The target is a nucleoside-diphosphate sugar epimerase/dehydratase from Marinomonas.

Target sequence: MSIFRFVKYVITKTKMAHTHSSKKIIVNGVDYPSFNLASELQRSGDYDIIAFIDEEPWSNKTELLGATLHYPSDISALIYRYDVDAVITFDQTPPFFSAPLLKEINDTKASLVSLNKDDTLKKHLNAITSKLTQDSG

Starting antibody Fv, numbered sequentially along each chain: VH: EVQLVESGGGLVQPGGSLRLSCAASGFSVSSYEIHWVRKAPGKGLEWVARINLNLNFIRYADSVKGRFTISADTSKNTAYLQMNSLRAEDTAVYYCSREAPPERGGFDYWGQGTLVTVSS VL: DIQMTQSPSSLSASVGDRVTITCRASQDIRNFLAWYQEKPGKAPKLLIYSASSLQSGVPSRFSGSRSGTDFTLTISSLQPEDFATYYCQQYLYAPFTFGQGTKVEIK

Folding the sequences together gives this model.
Amino acid sequence: MSIFRFVKYVITKTKMAHTHSSKKIIVNGVDYPSFNLASELQRSGDYDIIAFIDEEPWSNKTELLGATLHYPSDISALIYRYDVDAVITFDQTPPFFSAPLLKEINDTKASLVSLNKDDTLKKHLNAITSKLTQDSG
Amino acid sequence: EVQLVESGGGLVQPGGSLRLSCAASGFSVSSYEIHWVRKAPGKGLEWVARINLNLNFIRYADSVKGRFTISADTSKNTAYLQMNSLRAEDTAVYYCSREAPPERGGFDYWGQGTLVTVSS
Amino acid sequence: DIQMTQSPSSLSASVGDRVTITCRASQDIRNFLAWYQEKPGKAPKLLIYSASSLQSGVPSRFSGSRSGTDFTLTISSLQPEDFATYYCQQYLYAPFTFGQGTKVEIK
Repeated sequence: MSIFRFVKYVITKTKMAHTHSSKKIIVNGVDYPSFNLASELQRSGDYDIIAFIDEEPWSNKTELLGATLHYPSDISALIYRYDVDAVITFDQTPPFFSAPLLKEINDTKASLVSLNKDDTLKKHLNAITSKLTQDSG
Repeated sequence: EVQLVESGGGLVQPGGSLRLSCAASGFSVSSYEIHWVRKAPGKGLEWVARINLNLNFIRYADSVKGRFTISADTSKNTAYLQMNSLRAEDTAVYYCSREAPPERGGFDYWGQGTLVTVSS
Repeated sequence: DIQMTQSPSSLSASVGDRVTITCRASQDIRNFLAWYQEKPGKAPKLLIYSASSLQSGVPSRFSGSRSGTDFTLTISSLQPEDFATYYCQQYLYAPFTFGQGTKVEIK
């Protein structure tokens, strides 16, 4: 009895500690690779998903992993309103960002992390972690 | 019918503490952002704090950061503002409000306010 | 922090007058601007969101407009219930700052 109570208490404390230091991200896309990446980032406890980006009107304002789907045009406002640290996108995979939208994102403090769609999930996770831990300057 | 009702205001000495409550009805506090806004005597509106439970997102005005804590309890459908180390300049009517979805914005529903007076 | 500068700080008007209140943002806030009406002893009431969109239940005599970082609230024909203090608010960058208010008084 006592050892099971101790383990439950420790797990609860660890979960609370993770939510205090999370990075805030927007994920561009709702396909399987995007969902799988977002799910693993959220599971780590080091990331909060602020929004997913999708162009389809019928899916707009629905929820995925506790976050709302938004149009690409909402990205910069979400970055400013929620102190977003990074926007994650897959190379040559829709939704594509127009040149004006890329400029809007680049004018913010958020990092734009572009991933090779053919890389493994492990490589994607490492790229994100590396990018976000190096942005101290 | 959407309503917000503040409570917990009162007279307190400098350095004291109060906990304000914002009871919501007609919507879930987990579905909308909740904000605290205050109006000091002879002054305008000042934004104080926000919480979004779904996004695990909390922010404070610099004037209250470190002294005030916003929280919410979904089982009671209530948001809270714990105010510690109160100062005379915290004297105000405190409102809670709901914000419309973030791409639209605007504080579309407000409570009637609760008065906090910080005086020796 | 974004500064929101309202003008005038107060004005006197008669029922039926056209009233214009302006609000200037210290930097680009796009259309993330709201207008509120506050009456003594009452909570603020949302009038306009997204710079020019009328909140449900608000009379059509209220309108909002934007030119760059300059925003305008217009009451086309002032009614007795419109004597109040009006605030603009930007909601793009935290902290979500309010203007200092404009008191509309009976002449």

All structures and binding outcomes here are computed predictions, not measurements.

## Step 1

With the starting design as the reference, is heavy F57W predicted to weaken binding?

Result: Yes, severely. Heavy Phe57 rests against target Lys24 and Tyr82. The larger tryptophan may not fit there, but the variant cannot be placed reliably on the target, so its contacts are unknown.

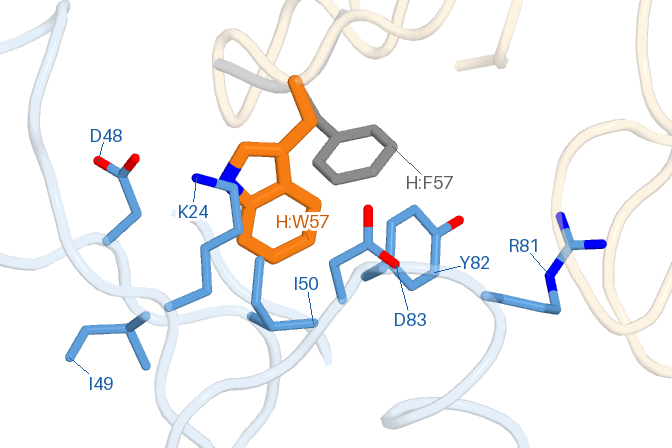
Heavy F57W overlaid on the reference pose near target Lys24 and Tyr82, with the old side chain gray, the new one orange and target residues blue. Here and below, any dashes link polar atoms that lie close in one sampled model; the text follows the consensus of the predictions, so the two can differ.

## Step 2

Up, down or flat: where does predicted binding go with heavy R59H and light R30F?

Result: Far down. In the reference, heavy Arg59 forms a salt bridge with target Asp83, and light Arg30 hydrogen-bonds to target Ser76. Losing either polar link could matter, though no dependable model of this complex emerges.

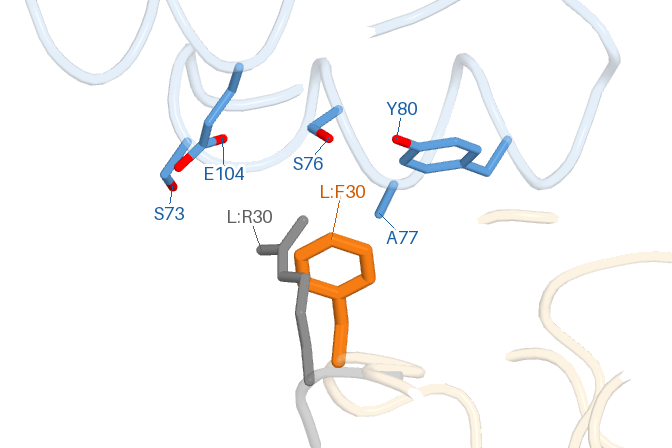
Light R30F near target Ser76, Ala77 and Tyr80.

## Step 3

Would heavy N52G with heavy R59T hurt the binder's modelled grip?

Result: Yes, it would. Heavy Asn52 only grazes target Tyr82, while heavy Arg59 pairs with target Asp83. Neither replacement holds a lasting contact, and the binder shifts. New contacts with target Gly66 and His70 apparently cannot offset the lost salt bridge or the flexibility glycine may add.

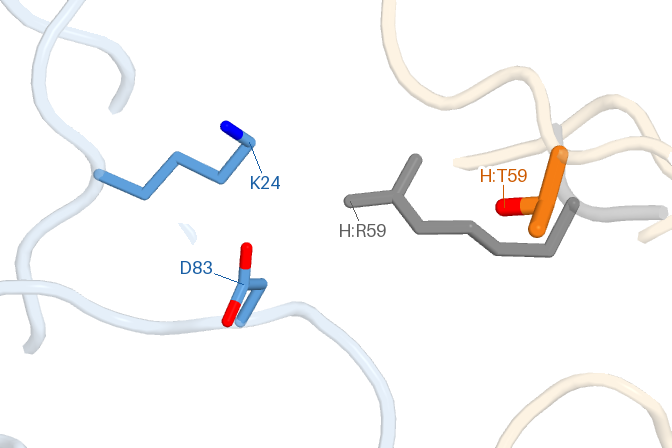
Heavy R59T beside target Lys24 and Asp83.

## Step 4

Would light Y91K strengthen the predicted grip?

Result: No, it weakens it. The backbone hydrogen bond from light Tyr91 to target Arg81 disappears, and the binder moves. Lysine puts a positive charge near that arginine, making repulsion a likely cause.

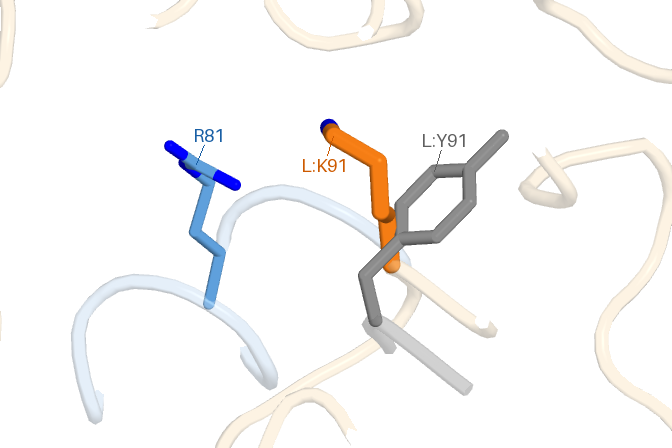
Light Y91K beside target Arg81.

## Step 5

Which is predicted to bind more tightly, the reference or a variant with heavy R50E and heavy L55I?

Result: The reference. Heavy Glu50 gains a salt bridge to target Arg81 but gives up the arginine's hydrogen bond to that residue's backbone. Heavy Ile55 keeps leucine's contacts with target Ile50 and Tyr82. As the binder shifts, light Tyr91 loses its bond to target Arg81 and heavy Glu33 its packing against target Tyr82, which may outweigh the better charge match.

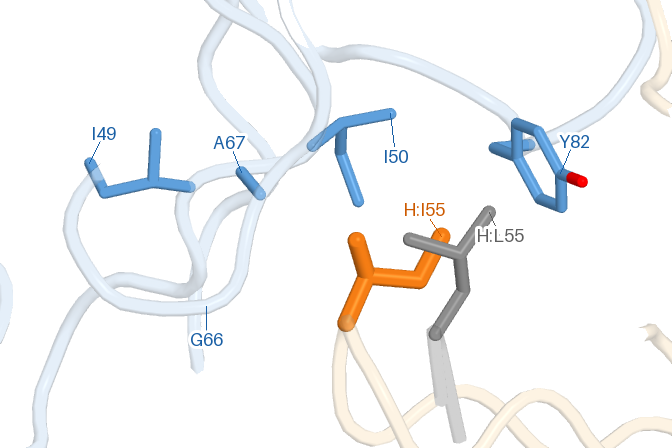
Heavy L55I near target Ile50 and Tyr82.

## Step 6

Does light Y93L weaken computed binding?

Result: No, binding looks unaffected, and the reference stays. Leucine lies against target Tyr80 as tyrosine does, suggesting that this contact needs no aromatic ring. In the shifted pose, light Arg30 gains a salt bridge to target Glu104, without net benefit.

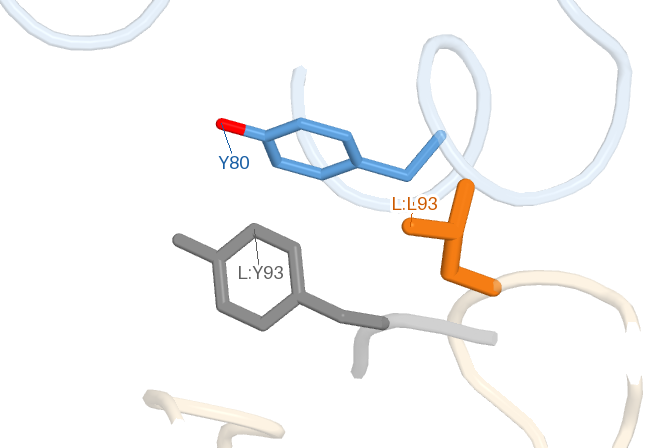
Light Y93L beside target Tyr80.

## Step 7

Up, down or flat: how does light A94S affect predicted binding?

Result: Up, and this variant becomes the reference. Neither alanine nor serine touches the target consistently, so the effect seems indirect. The binder resettles, bringing heavy Pro102 against target Leu78 and light Phe96 against target Arg81, while heavy Glu33 loses its packing with target Tyr82.

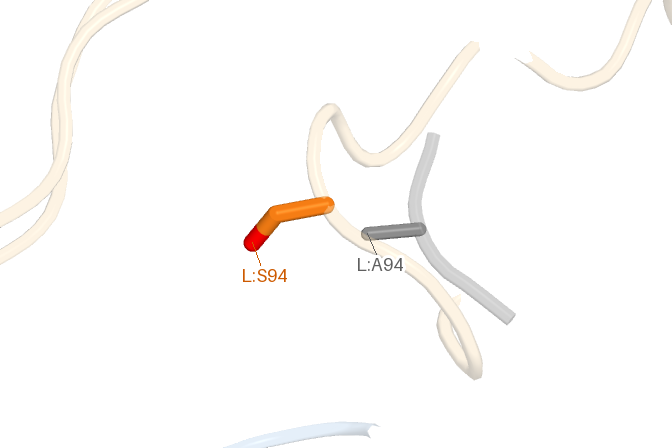
Light A94S, with no target residue close enough to draw.

## Step 8

Would adding heavy P102W and light Y93R hurt the modelled grip?

Result: No, it would improve it, and both join light A94S in the reference. Heavy Pro102 touches target Leu78, Arg81 and Tyr82, whereas tryptophan spreads across target His70, Asp74, Ala77, Leu78 and Arg81. Light Arg93 keeps the contact with target Tyr80.

Elsewhere, heavy Glu33 gains a salt bridge to target Arg81 and again lies against target Tyr82, while heavy Phe57 reaches target Asp83. The broad indole ring plausibly suits this largely helical surface, but neither mutation is tested alone.

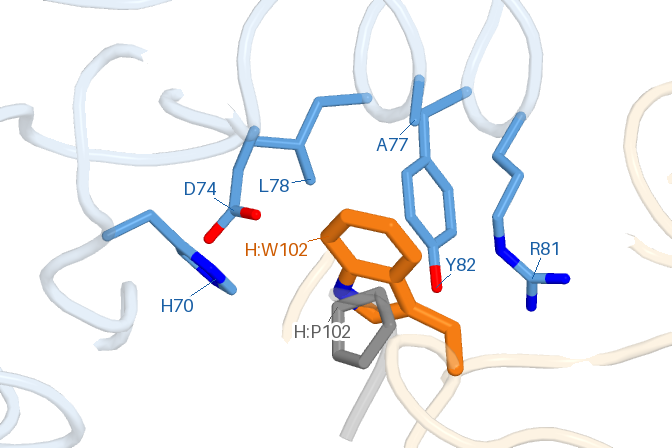
Heavy P102W among target His70, Asp74, Ala77, Leu78 and Arg81.

## Step 9

Would light F96W strengthen predicted binding?

Result: No, it weakens it. Either ring meets target Arg81, but with tryptophan the binder shifts, and light Tyr91 and Leu92 lose their backbone hydrogen bonds to that arginine. The extra bulk may displace the loop, at a cost that a new bond from heavy Trp102 to target Asp74 does not repay.

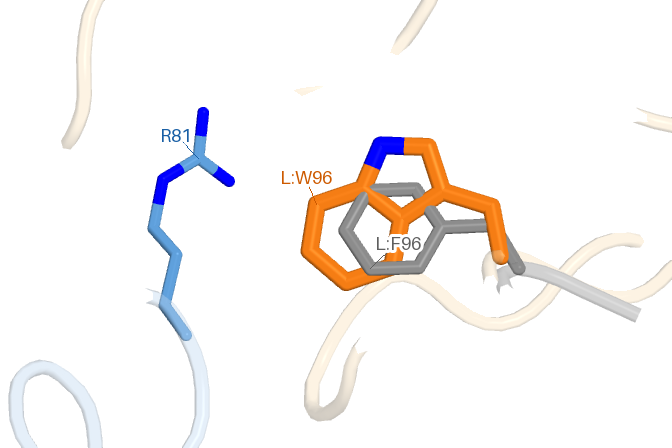
Light F96W beside target Arg81.

## Step 10

Compare the reference with a variant carrying heavy N56L and light L92D: which is expected to bind more tightly?

Result: The reference, by a wide margin. Heavy Leu56 trades asparagine's hydrogen bond to target Asp48 for contact with target Lys15 and Met16. Light Leu92 nestles against target Ala77 and Tyr80 and bonds backbone to backbone with target Arg81, whereas aspartate merely brushes the latter two. A charge probably suits that nonpolar patch poorly, though either mutation could be responsible.

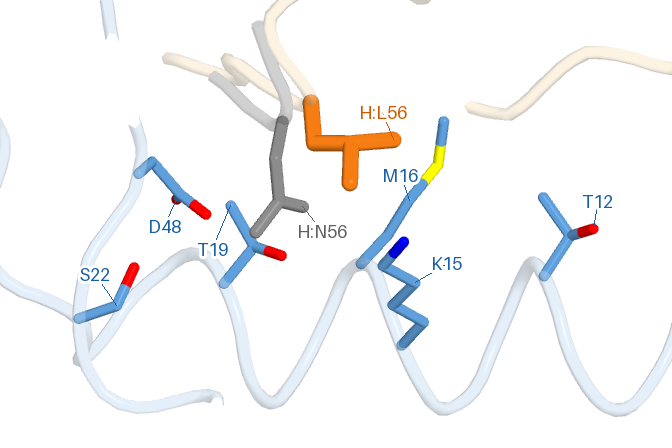
Heavy N56L near target Lys15, Met16 and Asp48.

## Step 11

Do heavy E33D and light F96W together weaken computed binding?

Result: Yes, greatly. Heavy Asp33 keeps the hydrogen bond to target Tyr82 but loses glutamate's packing there and its salt bridge to target Arg81. Light Trp96 still touches that arginine, while the shifted pose separates heavy Phe57 from target Lys24. The drop exceeds that for light F96W alone, suggesting that aspartate is too short.

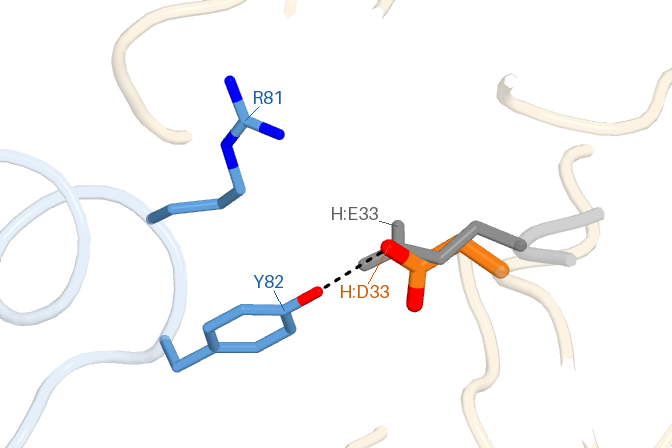
Heavy E33D beside target Arg81 and Tyr82.

## Step 12

Up, down or flat: what does heavy I58T do to predicted binding?

Result: Flat, so the mutation is not kept. Threonine gives up isoleucine's contact with target Met16, and heavy Phe57 parts from target Asp83. Both contacts appear dispensable.

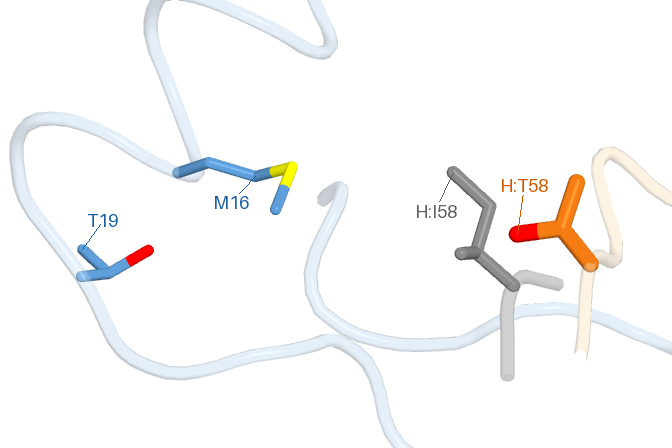
Heavy I58T near target Met16 and Thr19.

## Step 13

Would light Y91G hurt the modelled grip?

Result: No, it should hold steady, and the reference is unchanged. Although the binder moves, glycine preserves the backbone hydrogen bond to target Arg81. The tyrosine ring thus seems optional, and lysine's earlier penalty probably reflects its charge and the lost bond.

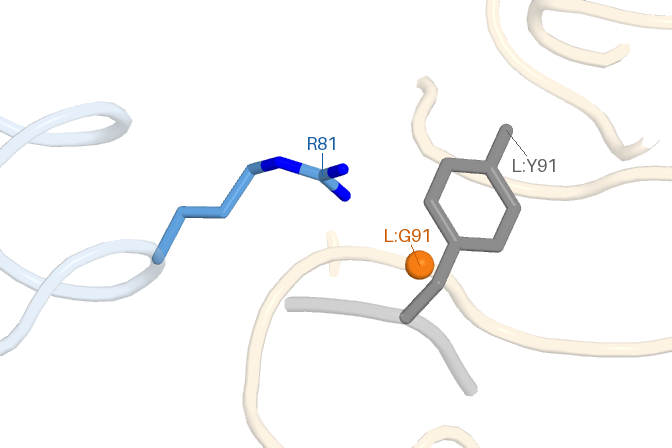
Light Y91G beside target Arg81.

## Step 14

Would heavy S31D with light F96W strengthen the predicted grip?

Result: No, it loosens it. Neither serine nor aspartate at heavy position 31 stays in contact with the target. Light Trp96 again meets target Arg81 as light Tyr91 and Leu92 lose their backbone bonds to it, and heavy Glu33 also loses its packing against target Tyr82. The resemblance to step 9 points to the tryptophan.

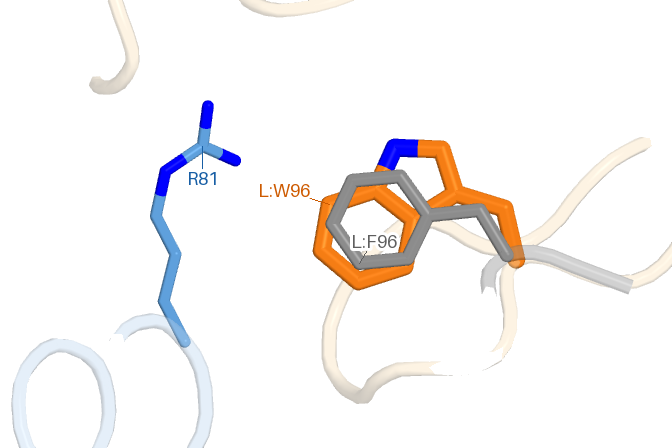
Light F96W with target Arg81.

## What the target wants

The best design comes from step 8. It carries heavy P102W, light Y93R and light A94S, has a confidently modelled interface and is predicted to bind better than the start.

Final sequence: VH: EVQLVESGGGLVQPGGSLRLSCAASGFSVSSYEIHWVRKAPGKGLEWVARINLNLNFIRYADSVKGRFTISADTSKNTAYLQMNSLRAEDTAVYYCSREAPWERGGFDYWGQGTLVTVSS VL: DIQMTQSPSSLSASVGDRVTITCRASQDIRNFLAWYQEKPGKAPKLLIYSASSLQSGVPSRFSGSRSGTDFTLTISSLQPEDFATYYCQQYLRSPFTFGQGTKVEIK

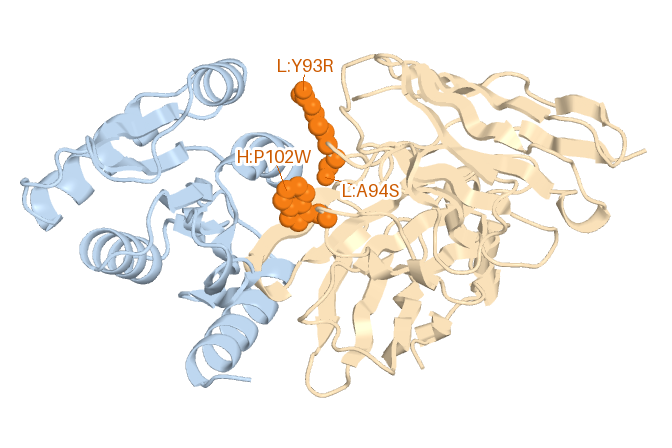
The final complex, with the target pale blue, the binder pale orange and the mutated side chains as orange spheres.

The predictions favor an interface centered on target Arg81 and its helix. Heavy Glu33 and Glu99 supply salt bridges to that arginine, heavy Arg50 bonds to its backbone, and light Phe96 rests against it. The backbones of light residues 91 and 92 add hydrogen bonds.

Around this center, the favored design uses hydrophobic side chains: heavy Trp102 across the helix, heavy Leu55 and Phe57 at target Tyr82, and light Phe32 and Leu92 at target Ala77. Light position 93 accepts varied side chains against target Tyr80, and serine is preferred to alanine at light 94. Polar links join heavy Asn56, Arg59 and Glu103 to target Asp48, Asp83 and Lys61, respectively, and light Arg30 to target Ser76.

The predictions disfavor tryptophan at heavy 57 or light 96, lysine at light 91 and probably a shorter acid at heavy 33. Replacing heavy Arg59, or placing an acid at heavy 50 or light 92, also looks risky, though that evidence comes only from paired mutations.